# Mutating a minibinder against 8-oxo-dGTP diphosphatase

The target is 8-oxo-dGTP diphosphatase from Pseudomonadota.

Target sequence: MSKSKQSPVHVAVGVILDLDRRVLVSKRHIDSHQGGYWEFPGGKVEVGETVERALSREIKEELGLEILTAFPLQKITHEYHDKSVLLDVYLVASFTGEAMGLEGQAIKWQPLDSLAKSDFPAANAEIIKTLQLPEELTIMSDVSTLDK

Starting binder sequence: MSPEEKARFFLENYGDDPDLIFRYLNPEALIALEKIMRRRMRKLKAEGNTEEYHKLRRQYGRIMLRRLRSR

Backbone model:
């Protein structure tokens, strides 16, 4: 019974960008599924809950941020040995508050061009691929020391 | 018009419509637009102009979304 007959676990995921082309990531607790990896913040969508509400609830609980506007970005289905997961990824366009690891987890603002897939669960690699933009977009957002 | 001038013109007149921005702005002008928008957002936040700051963040988010989805 290693693969379940059940529906995939539905997970809301937030891509939260600052004004310096950095994304907010948090470290998974060692005791959780794939603990010790970095991840994009979010959590399971509960019964009777919309994905948007789950995202807002989880981001506030984990980071202390209030989401004002978020847009659906990407859906990713991933199969693990013991379950399947649907990642419902949102681009968080605006929010209030200052991020803090309210559950004791480490957090950081990671430059997009420095994201390393090996630091993240396999399911998150597709998110990283999306965020590590084509060369022309990277030029727009990165090392624009020329702007000095 | 320079890329920066084009970017300002489109931001002022078409800032709500990412499809038009991507239709009319070449990559150099899009780079300028992003820089202009980020600079303005930093200024609005520093001034405490919260309403305009979040309005511009939403506009920037729509532009970013269009770019990220085009991959």
């Amino acid at each position: 019974m290693s693969k379940s007959k059940q529906s995939p676990v539905h997970v809301a995921v937030g891509v939260i960008l600052d004004l310096d082309r950095r994304v907010l990531v948090s470290k998974r607790h060692i005791d959780s599924h794939q603990g010790g990896y970095w991840e994009f913040p979010g959590g399971k969508v509960e019964v009777g809950e919309t994905v948007e509400r789950a995202l807002s609830r989880e981001i506030k609980e984990e980071l202390g941020l209030e989401i004002l506007t978020a847009f659906p970005l990407q859906k990713i289905t991933h199969e693990y040995h013991d379950k399947s997961v649907l990642l419902d990824v949102y681009l968080v366009a605006s929010f209030t508050g200052e991020a803090m690891g309210l559950e004791g987890q480490a957090i950081k603002w990671q430059p997009l061009d420095s994201l390393a897939k090996s630091d993240f669960p396999a399911a998150n690699a597709e998110i990283i691929k999306t965020l590590q933009l084509p060369e022309e977009l990277t030029i727009m957002s990165d090392v624009s020391t020329l702007d000095k | 018009m320079s890329p920066e001038e084009k970017a300002r013109f489109f931001l002022e007149n078409y800032g709500d419509d990412p499809d038009l921005i991507f239709r009319y702005l070449n990559p150099e002008a899009l780079i300028a637009l992003e820089k202009i928008m980020r600079r303005r957002m930093r200024k609005l936040k520093a001034e405490g102009n919260t309403e305009e700051y979040h309005k511009l963040r939403r506009q920037y988010g729509r532009i970013m979304l269009r770019r990220l989805r085009s991959r």

None of these binders was made or assayed, and all structures and binding effects are predictions.

1. The first mutant combines R57W and L65F, and the predicted effect is strongly negative. In the starting binder, our initial reference, Arg57 hydrogen-bonds to the backbone of target Leu17 and Ala93, while Leu65 rests against target Phe71 and Leu73. The mutant has no reliable binding pose. Tryptophan cannot reproduce arginine's reach and multiple hydrogen-bond donors, though the bulkier Phe65 could also be responsible.

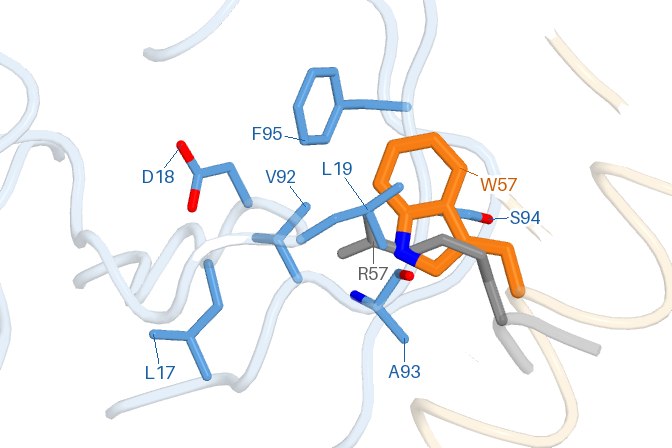
R57W near target Leu17, Ala93 and Ser94, with the old side chain gray, the new one orange and target residues blue. Dashes in these pictures mark polar contacts in a single prediction; the discussion ignores those that don't recur across predictions.

2. I31V, R39K and R57H together are expected to hurt badly. Again the model cannot place the binder with confidence. In the reference, binder Ile31 touches target Met140 and Arg39 has no lasting contact. Suspicion falls mainly on position 57, where histidine is probably too short to reach the backbone groups that arginine binds.

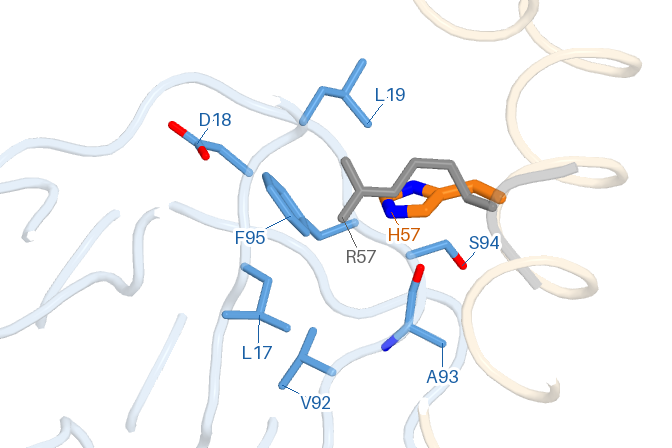
R57H beside target Leu17, Ala93 and Ser94.

3. With I31M and R58W, predicted binding is reduced. Binder Trp58 keeps arginine's contact with target Thr69 and adds Phe71, but the binder shifts. Its Met31 loses target Met140, and its Met64 loses target Leu91. The large ring may gain local contact at the expense of the fit elsewhere.

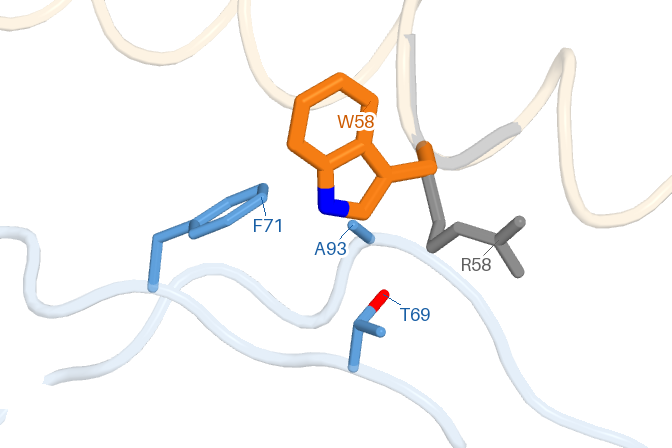
R58W near target Thr69, Phe71 and Ala93, with the old binder superimposed on the new pose.

4. The predicted effect of L30A with R42H is negative. Binder position 30 makes no regular contact in either form. Arg42, however, lies against target Leu19, hydrogen-bonds to its backbone and forms a salt bridge with target Asp20. In a shifted pose, His42 still touches Leu19 but offers only a hydrogen bond to Asp20, plausibly a poor exchange for both polar interactions.

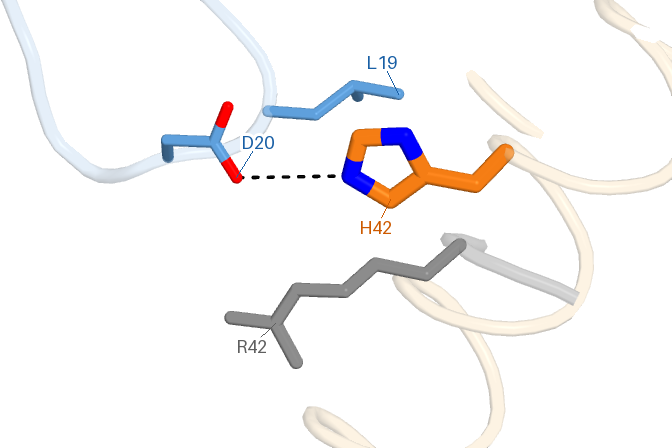
R42H next to target Leu19 and Asp20.

5. L65I and R67Q leave predicted binding essentially unchanged. Binder Ile65 keeps target Phe71 and Leu73 and picks up Leu91, which binder Met64 gives up. Position 67 trades target Leu137 for Glu135. The hydrophobic patch seems to accept either aliphatic residue at 65, and the starting binder remains the reference.

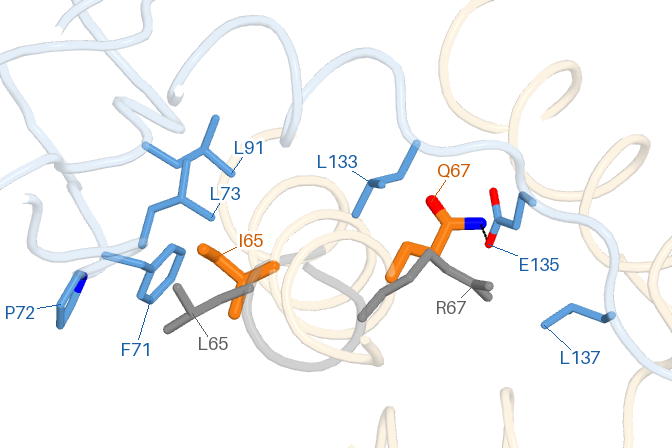
L65I and R67Q with target Phe71, Leu73, Leu91, Glu135 and Leu137.

6. Combining R42K, Y53F and R69Y sharply reduces predicted binding. Binder Lys42 keeps the salt bridge to target Asp20 but loses the hydrogen bond to the Leu19 backbone, and the pose moves. Phe53 and Tyr69 engage target Leu19 and Leu73, respectively, which their predecessors only grazed, yet these gains do not compensate. As with His42, the missing backbone bond is a possible cause.

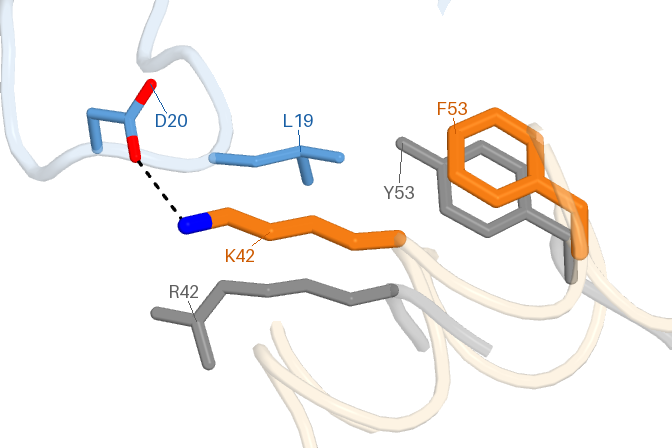
R42K and Y53F around target Leu19 and Asp20.

7. For L68Q with R71I, the predicted effect is strongly negative. Binder Leu68 sits among target Leu73, Thr130 and Leu131, whereas Gln68 touches only Pro134 in a displaced pose. Binder Ile71 also gives up arginine's hydrogen bond to the backbone of target Thr130. A polar amide is probably ill suited to the largely nonpolar site that leucine fills.

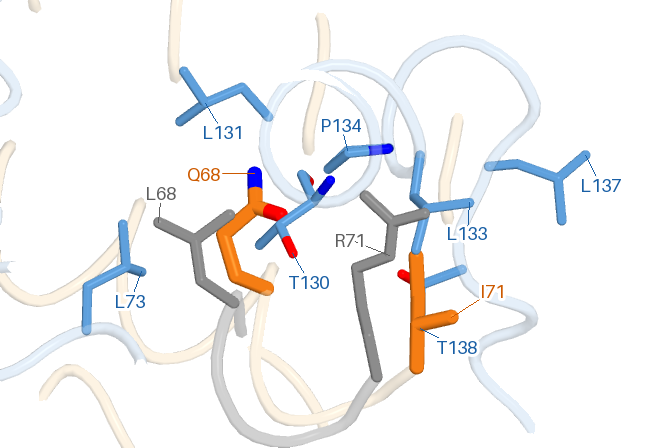
R71I and L68Q near target Leu73, Thr130, Leu131, Leu133 and Pro134.

8. The next mutant carries Y24E, R58D and R71Q, and predicted binding is improved. Where binder Arg58 merely rested on target Thr69, Asp58 keeps that contact and hydrogen-bonds to both Thr69 and Ser94. A short carboxylate suits these hydroxyl-bearing residues and is the likeliest source of the gain, although it is not tested alone. Binder position 24 stays off the interface, and Gln71 loses arginine's contacts, so those appear dispensable. This mutant becomes the reference.

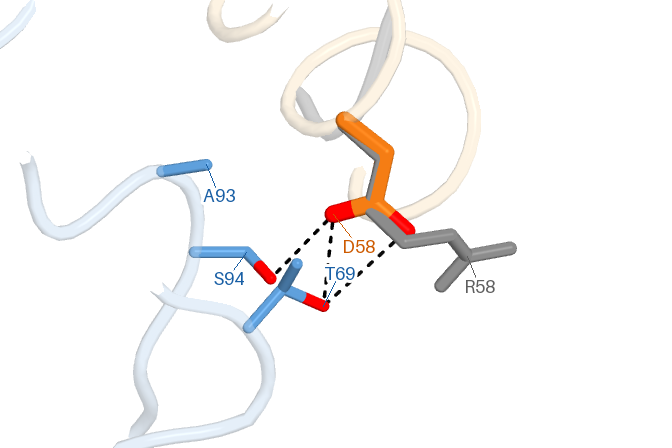
R58D alongside target Thr69, Ala93 and Ser94.

9. Predicted binding is about the same after L30I, I63V and R69Q. Binder positions 30 and 63 have no persistent target contact before or after. Gln69 forms hydrogen bonds to the backbone of target Pro72 and Leu73, which arginine only brushed. The added bonds bring no net benefit, perhaps because they replace bonds to water, and the mutations are not kept.

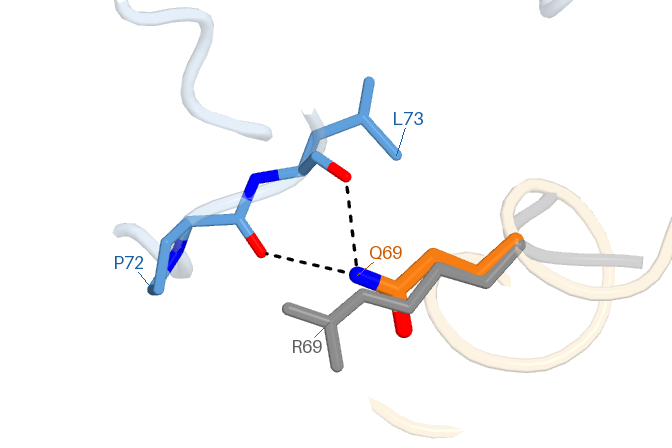
R69Q beside target Pro72 and Leu73.

10. R38H, M41R and R57Y are expected to hurt severely. No dependable pose emerges. In the reference, binder Arg38 and Met41 both lean on target Leu19, so this mutant alters that cluster while also removing the Arg57 side chain that binds the target backbone nearby. Any of the three could contribute.

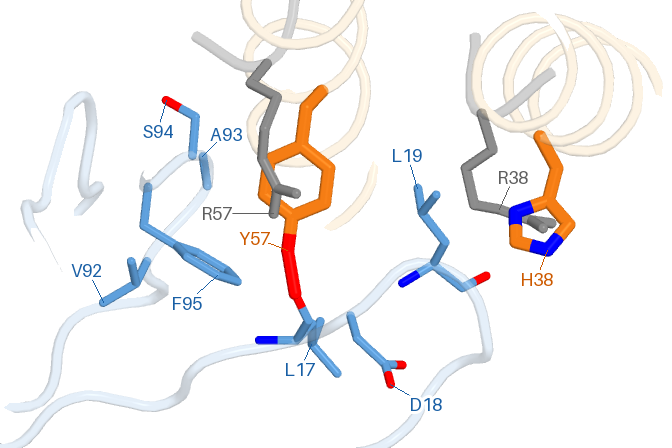
R57Y and R38H near target Leu17, Leu19, Ala93 and Ser94.

11. The pair E34L and K43Q is expected to help. Binder Glu34 had a salt bridge with target Arg21, but Leu34 makes no stable contact, and position 43 makes none in either form. Elsewhere, binder Arg57 gains contact with target Phe95, and Gln71 hydrogen-bonds to the backbone of target Gln132. The mutated residues' own contacts do not explain the gain, but the salt bridge is evidently expendable. Both mutations enter the reference.

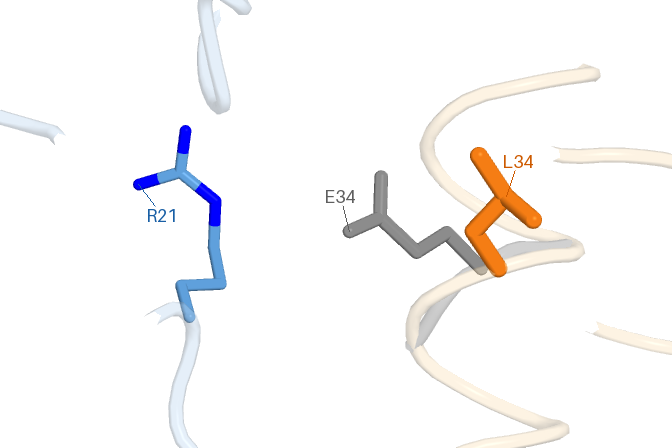
E34L opposite target Arg21.

12. R67L with R69N has a negative predicted effect. In the reference, binder Arg67 and Arg69 hydrogen-bond to the backbone of target Pro134 and Pro72, respectively. Both bonds disappear as the pose shifts. Leu67 lies against target Leu133, Pro134 and Leu137, while Asn69 only skims Leu73. Glutamine was tolerated at each position earlier, so a long polar side chain may matter more than charge.

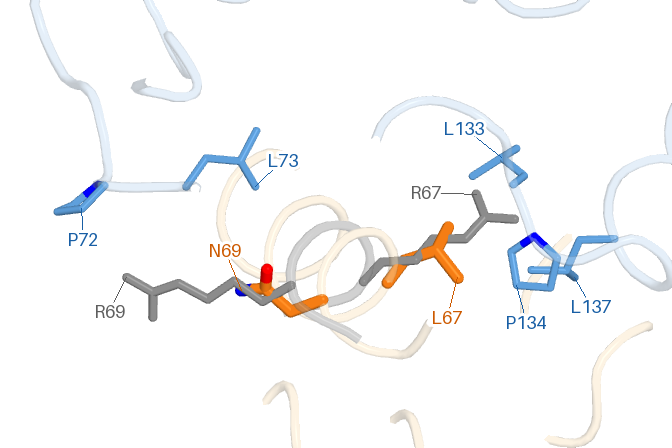
R67L and R69N with target Pro72, Leu73, Leu133, Pro134 and Leu137.

13. With K6E and I31A, predicted binding is effectively unchanged. Binder position 6 is off the interface, and Ala31 loses the contact that isoleucine now makes with target Glu135. Binder Gln71 gains a hydrogen bond to the backbone of target Thr130. Position 31 thus looks peripheral, and the reference stays as it is.

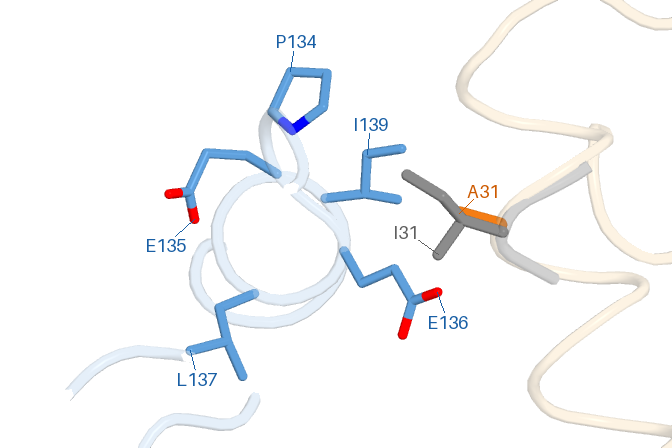
I31A near target Pro134, Glu135 and Glu136.

14. The predicted effect of G15I and R62K is positive. Binder Lys62 lies against target Phe71 just as arginine did, position 15 in a binder loop makes no consistent contact, and binder Gln71 loses its bond to target Gln132. These contacts offer no explanation, though replacing a flexible glycine could affect the binder's own conformation. This mutant is the new reference.

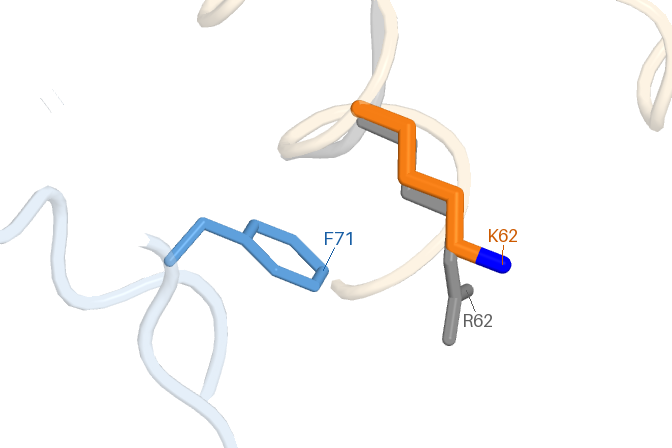
R62K against target Phe71.

15. Under R38Y and R57L, predicted binding is greatly reduced. The binder finds no trustworthy pose. In the reference, its Arg38 touches target Leu19 and Arg21 and forms a salt bridge with Glu136. Leucine at binder position 57 has no side-chain donor for the backbone of target Leu17 and Ala93, so it cannot take over arginine's role.

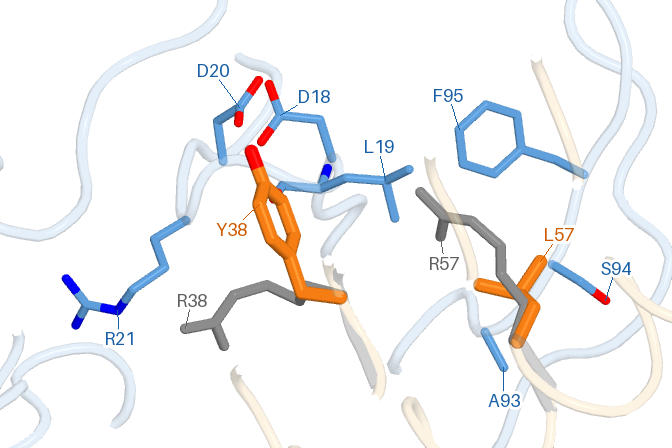
R57L and R38Y near target Leu19, Arg21, Ala93 and Phe95, with the mutant superimposed on the reference pose.

16. R38Y paired with D58S is expected to hurt a great deal. With binder Arg57 present, a pose is retained, though shifted. Tyr38 hydrogen-bonds to target Asp20 and the Leu19 backbone, but the salt bridge to Glu136 is gone and binder Arg42 loses its own bond to Leu19. Binder Ser58 no longer hydrogen-bonds to target Thr69 and Ser94. Tyrosine may compete with Arg42, serine may be too short, or both.

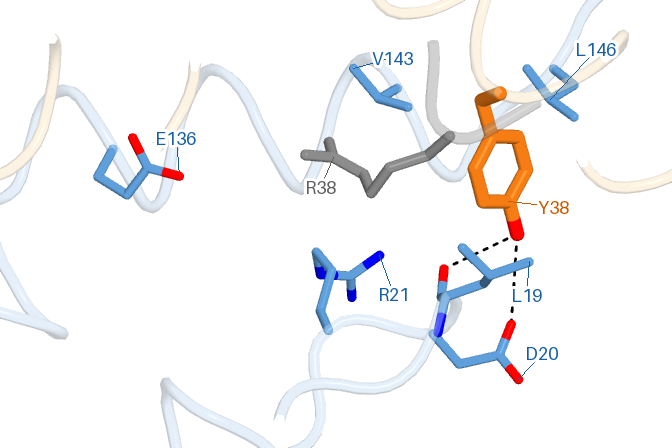
R38Y among target Leu19, Asp20, Arg21, Glu136 and Val143.

17. R67L and L68S have a strongly negative predicted effect. In the reference, binder Leu68 nestles among target Leu73, Leu91, Thr130, Leu131 and Leu133, whereas Ser68 hardly reaches Leu73 and Thr130. Binder Leu67 also loses arginine's contact with target Leu133. R67L may share the blame, but the result agrees with the Gln68 mutant in suggesting that this site needs hydrophobic bulk.

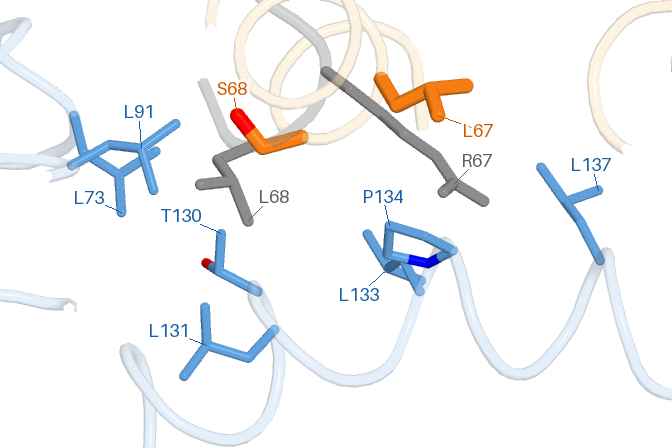
L68S and R67L with target Leu73, Leu91, Thr130, Leu131 and Leu133.

The best design is mutant 14, which carries G15I, Y24E, E34L, K43Q, R58D, R62K and R71Q. Its predicted binding is greatly improved over the start, and its interface is modelled with confidence.

Final binder sequence: MSPEEKARFFLENYIDDPDLIFRELNPEALIALLKIMRRRMRQLKAEGNTEEYHKLRDQYGKIMLRRLRSQ

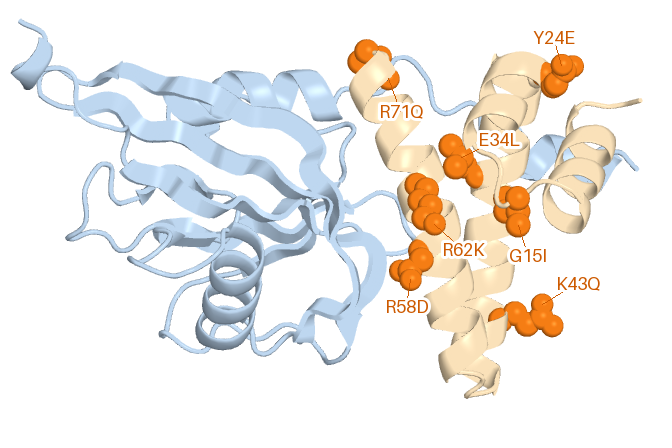
The final complex, with the target pale blue, the binder pale orange and the side chains that differ from the start as orange spheres.

For this target, the predictions favor polar anchors alongside a hydrophobic patch. Binder Arg57 bonds to the backbone of target Leu17 and Ala93, and every mutant that replaces it lacks a reliable pose, although each has other mutations too. Asp58 suits target Thr69 and Ser94. Arg42 binds both target Asp20 and the Leu19 backbone, with Arg38 and Met41 also covering Leu19. On the nonpolar side, the predictions favor leucine or isoleucine at binder position 65 against target Phe71 and Leu73, and leucine at 68 among target Leu73, Leu91, Leu131 and Leu133. Lys62 fits against target Phe71, and long polar residues appear to suit binder positions 67 and 69.

The predictions argue against replacing binder Arg42 or Arg57, making position 68 polar, or putting aromatic rings at 38 or 58. Binder positions 31, 34 and 71 can give up their starting contacts, and added contacts are not expected to help when they come with displaced anchors.